A phenylalanine, jutting from a strand whose backbone edge was free to pair, marked the site on our target, immunity protein 50 of a polymorphic toxin system from Gammaproteobacteria.

The target sequence: MWFECALHKEKITHMFGDVFELKDAQLNEFYFHETSSIRFLFSIKGIPQKHPKKWDDNGYNAMNIVLGFDGVKNFNANCCKVNFICNPDIHSSQGKSTISVKSEMGSIFCESEFLTIENISPYTDIRWD

The starting minibinder, 63 residues long: MKLTFKEVNEVINALLAEFRALPDGKREIRVGKVPGASPYVIRMTLIMDGKVLVDLVIEIVPN

The two are predicted to dock like this:
Amino acid sequence: MWFECALHKEKITHMFGDVFELKDAQLNEFYFHETSSIRFLFSIKGIPQKHPKKWDDNGYNAMNIVLGFDGVKNFNANCCKVNFICNPDIHSSQGKSTISVKSEMGSIFCESEFLTIENISPYTDIRWD
Amino acid sequence: MKLTFKEVNEVINALLAEFRALPDGKREIRVGKVPGASPYVIRMTLIMDGKVLVDLVIEIVPN
């Protein structure tokens, strides 16, 4: 799995188990943080099959996912657009993690030393019933 | 302000150059959606120690 060597990968495994694909995700934001860190904020439609019953009571229908890339060694973008649906190509290994996001208009690529699962949380997206 | 995709990349690269030249401190460059706006509207901000130094709302247009 792409999060195999991610820091705090238990945030994924507690919610989704050992298999989770970040597909049909909306890239809402990315930001450079300090001198060598980049964060990506994605949202996905749906919530995990196994979830607290309380989530049904709150009407959650989507997930926010924040990925942090720390110790960035390479960053390339030929179109810095956000607010589009994509299938991020993510890999993690000891000392090297990468993300590639492609759209019709361009691409974003980042290579770092670490990948961190910064946040994963449900929310209600009014665009989806 | 209306920019093509190429011009947007030129702006972010200029902001990254400015970012690298700043002294040590907490700093961010954010590229995000504008809630309620079209998907072709983005917001770029340069923040230093919690203070916004650059704040741009850009409508991306075809080349």

That phenylalanine was the target's Phe32. The binder's second strand paired with the target from Asn28 to Glu34, while its helix lay across Phe32 and the target loop around Cys79. Every structure and every shift in binding here came from computation, with nothing measured. Each design was built on the best one so far, which I'll call the template.

## Design 1: I29R/P39A

I29R/P39A was predicted to weaken binding sharply. The binder's Ile29 had rested on target Phe32, and Pro39 had made a backbone hydrogen bond to target Lys81. Afterwards, the binder could not be placed reliably. A charge beside the hydrophobic ring was a plausible cause, though either change could have contributed.

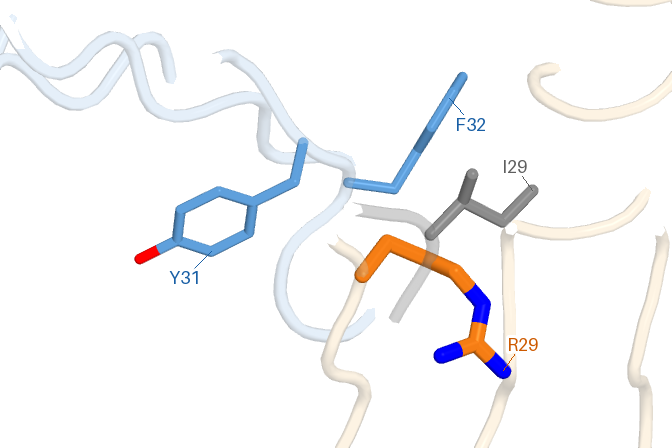
I29R near target Tyr31 and Phe32, with the old side chain gray, the new one orange and target residues blue. Each close-up shows one of several predicted models, with close polar atoms joined by dashes; the discussion ignores those that don't recur across predictions.

## Design 2: L16N

With L16N, predicted binding was far weaker. Leu16 had reached from the binder's helix to target Phe32, and no convincing complex formed without it. A small polar amide was probably a poor cover for an aromatic ring.

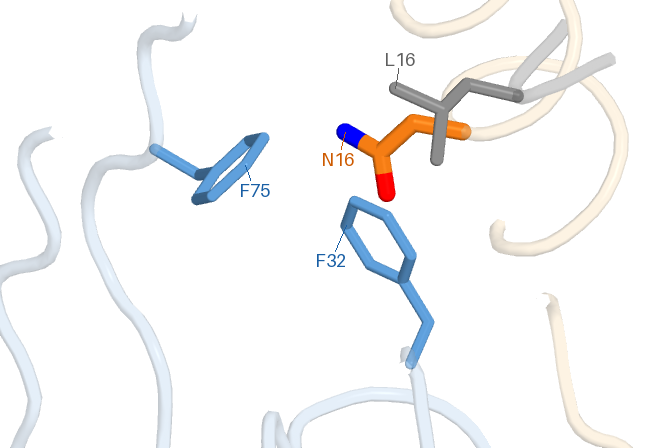
L16N beside target Phe32 and Phe75.

## Design 3: V31A/K33E

V31A/K33E was much less likely to bind, by the model. The binder's Val31 had sat against target Phe30, and Lys33 against Asn28 and Asn83, hydrogen bonding to Asn28. The new arrangement was uncertain. Lost hydrophobic bulk, the reversed charge or both may have been responsible.

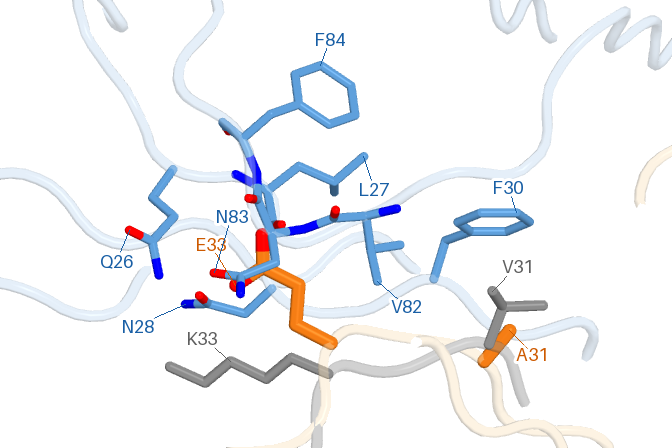
V31A/K33E laid onto the earlier pose, near target Asn28, Phe30, Val82 and Asn83.

## Design 4: F5P

F5P was predicted to strengthen binding greatly, and became the template. Phe5 had touched target Cys79 and Met105; proline kept only Cys79. Elsewhere, the binder's Val31 reached Cys80 and Ile60 reached Cys79. Proline is often tolerated near the start of a helix, and its smaller ring may have let the binder settle against this target loop.

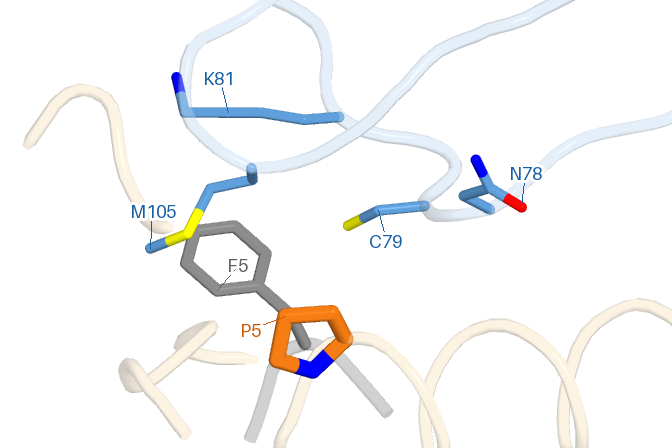
F5P beside target Asn78, Cys79, Lys81 and Met105.

## Design 5: F19Y/R27K

With F19Y/R27K, the modelled interface improved, and both changes were carried forward. On the helix, Phe19 had leaned on target Glu34. Tyrosine lay against Phe32 and His33 and hydrogen bonded to the backbone of His33 and Glu34. Lys27 simply preserved arginine's backbone pairing with Glu34. That suggested a role for the new hydroxyl, although neither change was tested alone.

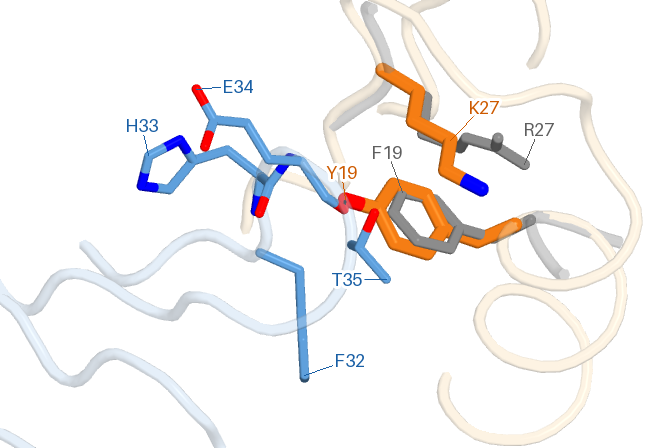
F19Y/R27K beside target Phe32, His33, Glu34 and Thr35.

## Design 6: V31L

V31L made predicted binding much weaker. Valine, on the binder's pairing strand, had met both the backbone and side chain of target Phe30; leucine left no dependable pose. Valine's compact, branched shape suits a strand, and there may have been no room for anything longer.

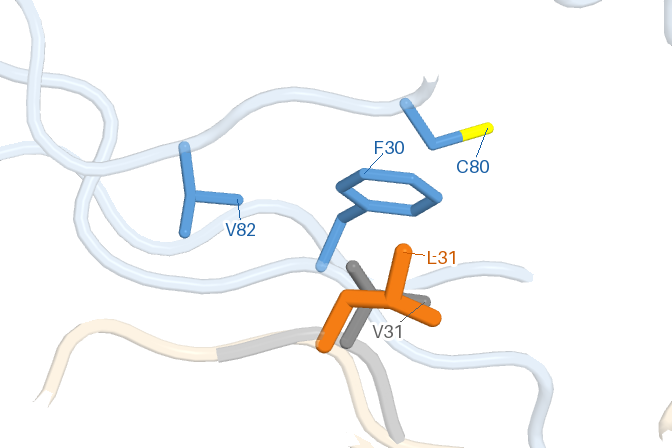
V31L among target Phe30, Cys80 and Val82.

## Design 7: N9L/Y40E

Under N9L/Y40E, the modelled interface deteriorated badly. The helix residue Asn9 had hydrogen bonded to the backbone of target Ala77 and Cys79; leucine touched that loop but could not make those bonds. At binder position 40, glutamate gave up tyrosine's packing against Lys81 and Met105 and its bond to Glu104, which might also have repelled the new charge.

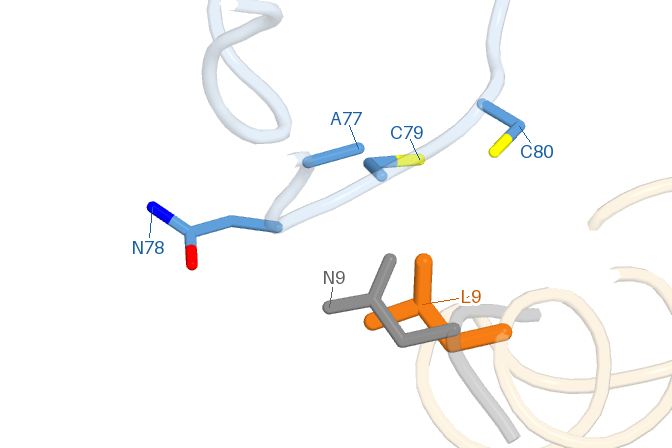
N9L beside target Ala77 through Cys80.

## Design 8: N9D/K27Y

N9D/K27Y was predicted to weaken binding severely. Asp9 bonded to the target backbone at Cys79 and Cys80, letting go of Ala77, perhaps because aspartate lacks asparagine's hydrogen bond donor. Tyr27 added contact with target Glu34, but the binder's Tyr19 lost its hold on Phe32 and His33. Either rearrangement could have been costly.

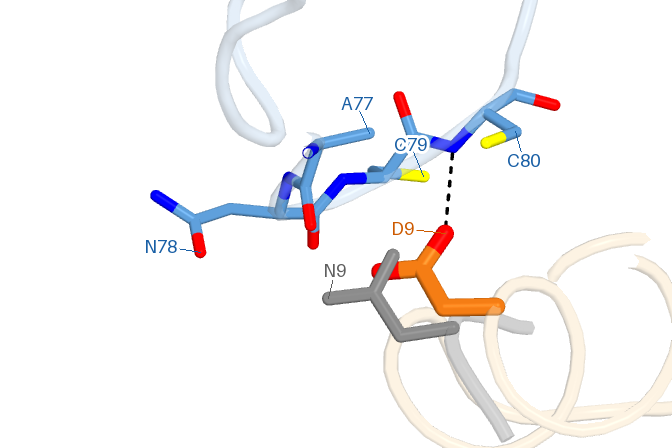
N9D beside target Ala77 through Cys80.

## Design 9: N9Q

For N9Q, predicted binding was weaker. Glutamine touched target Ala77 and Asn78 but lost asparagine's hydrogen bonds to the loop backbone, and the binder's Tyr19 slipped off His33. The same amide, one carbon farther out, apparently missed its partners.

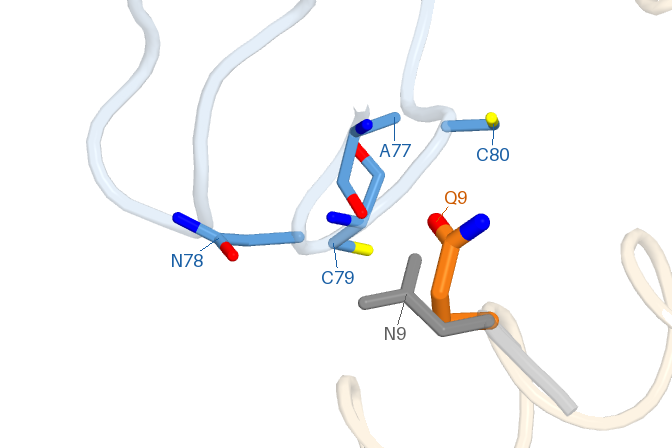
N9Q beside target Ala77 through Cys80.

## Design 10: R30E/P39E

R30E/P39E left the design far less likely to bind, by the model, with no trustworthy placement. The binder's Arg30 had formed a salt bridge with target Glu29 and lain along Tyr31, so glutamate presumably turned attraction into repulsion. Replacing Pro39 may also have loosened the binder loop facing target Lys81.

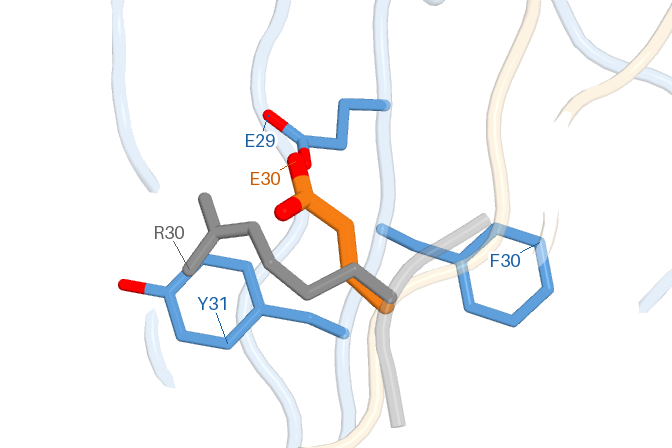
R30E laid onto the earlier pose, near target Glu29, Phe30 and Tyr31.

## Design 11: K27I/G32Y

After K27I/G32Y, predicted binding fell steeply. The binder's Lys27 had paired with the backbone of target Glu34, while Gly32 had only grazed Asn28, Glu29 and Val82. A tyrosine ring may have crowded the paired strands, but without a credible pose, the cause stayed open.

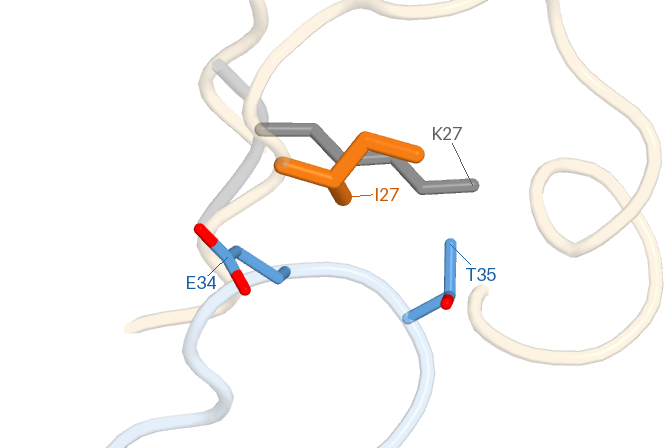
K27I beside target Glu34 and Thr35.

## Design 12: I12F/I29L

I12F/I29L gave stronger predicted binding and became the template. On the helix, Ile12 had touched only target Cys80. Phenylalanine kept that contact and spread across Phe30, Phe32, Phe75 and Ala77. Leu29 retained isoleucine's backbone bond and packing with Phe32. Better filling of this aromatic patch seemed the likeliest explanation, though the changes were not separated.

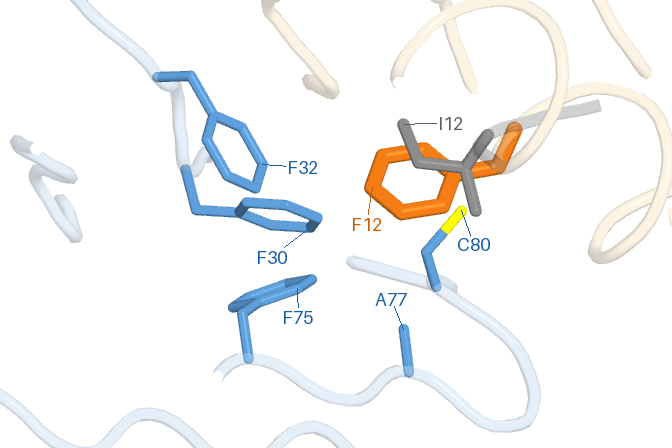
I12F among target Phe30, Phe32, Phe75, Ala77 and Cys80.

## Design 13: D24S/L29W

With D24S/L29W, the modelled interface deteriorated. In a binder loop, serine lost Asp24's hydrogen bond to target Thr35. Trp29 still met target Phe32, but the binder's Phe12 no longer did, suggesting that the bulky indole competed with its neighbour for that ring.

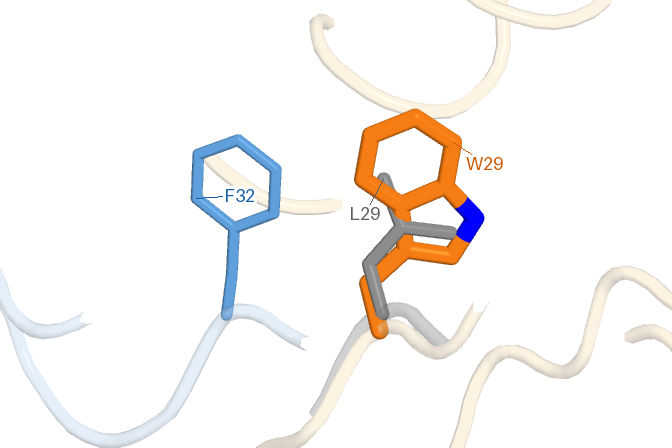
L29W against target Phe32.

## Design 14: Y19V/I60Y

Y19V/I60Y was predicted to weaken binding greatly. Valine, short and without a hydroxyl, lost Tyr19's contacts with target Phe32, His33 and Glu34, and the binder's Leu29 also came off the Phe32 side chain. Tyr60, on the last strand, gained hydrogen bonds to the backbone of target Cys80 and Lys81, but any benefit was evidently outweighed.

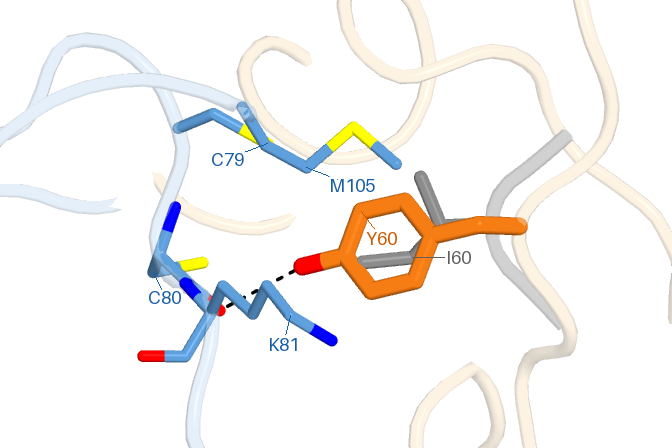
I60Y beside target Cys79, Cys80, Lys81 and Met105.

## Design 15: L29K/V31E

L29K/V31E produced far weaker predicted binding. Both binder residues kept their backbone pairing and still touched target Phe32 and Phe30, respectively, although position 31 lost Cys80. The likely penalty was burying charges against hydrophobic rings, which cannot replace the water those charges give up.

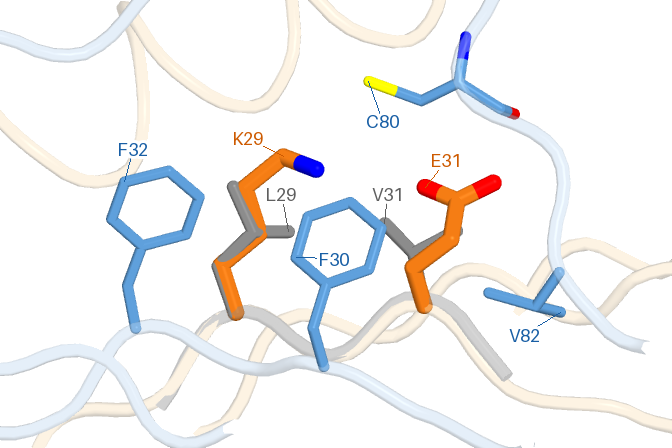
L29K/V31E among target Phe30, Phe32, Cys80 and Val82.

## Design 16: K27R/S38D

K27R/S38D left predicted binding about the same, and the template stayed. Lys27 had by now only skimmed the target, whereas arginine hydrogen bonded to the backbone of Glu34. Those bonds brought no evident gain. Binder position 38 remained at the fringe, near target Asn83.

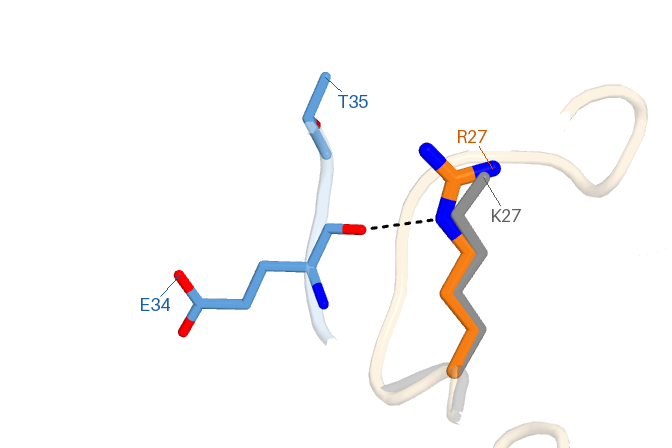
K27R beside target Glu34 and Thr35.

## Design 17: Y40N

Y40N made little difference to predicted binding and was not kept. Asparagine lost tyrosine's hydrogen bond to target Glu104 and merely brushed Lys81 and Met105. Despite appearances, this loop side chain seemed to contribute little. In hindsight, that pointed to Leu9 or the added negative charge in N9L/Y40E.

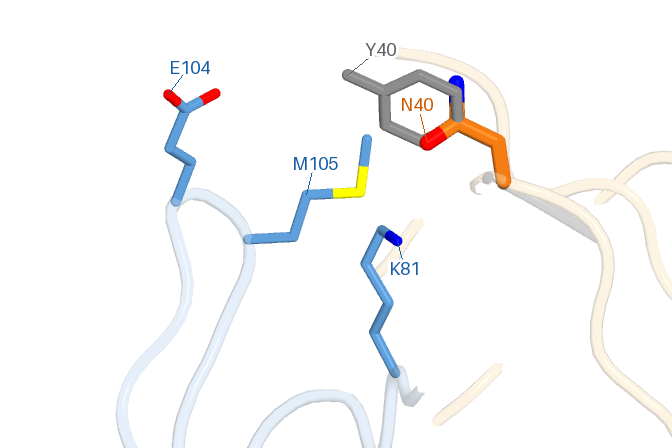
Y40N near target Lys81, Glu104 and Met105.

## Design 18: P39Y

With P39Y, the modelled interface deteriorated markedly. Proline's backbone bond to target Lys81 vanished, and tyrosine found no lasting partner. The binder's Tyr40 also lost Glu104, and Phe12 lost Ala77. Proline's rigidity had probably held this binder loop in shape.

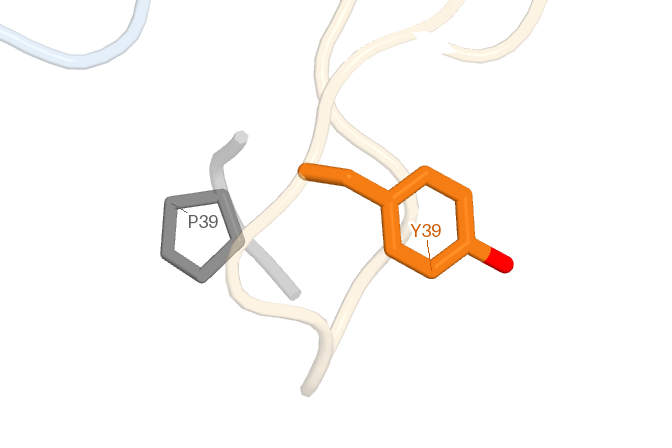
P39Y with the old binder laid onto the new pose, and no target residue close enough to draw.

## What the predictions favored

The best design overall was design 12, carrying F5P/I12F/F19Y/R27K/I29L. Its interface was modelled with confidence, and its predicted binding was far stronger than at the start.

Its sequence: MKLTPKEVNEVFNALLAEYRALPDGKKELRVGKVPGASPYVIRMTLIMDGKVLVDLVIEIVPN

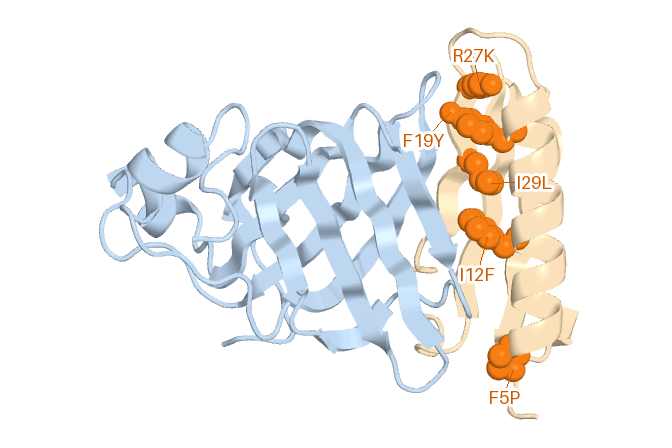
The final complex, with the target pale blue, the binder pale orange and side chains that differ from the start as orange spheres.

So what did this target want? The predictions favored a binder strand paired along the target's edge, with hydrophobic cover for target Phe30 and Phe32. In the best design, that came from Phe12 and Leu16 on the helix and Leu29 and Val31 on the strand. Around this core, they favored closely fitted polar groups: Asn9 and Tyr19 reaching target backbone, and Arg30 facing target Glu29. Proline suited binder positions 5 and 39, while position 27 accepted lysine or arginine, and position 40 tyrosine or asparagine.

Several of these preferences rested on paired changes, so they remained inferences. Taken together, the predictions argued against polar or charged side chains at binder positions 16, 29 and 31, extra bulk at 29 or 31, an acid at 30, and replacing Asn9 or Pro39. At positions 9 and 31, even one added carbon weakened predicted binding.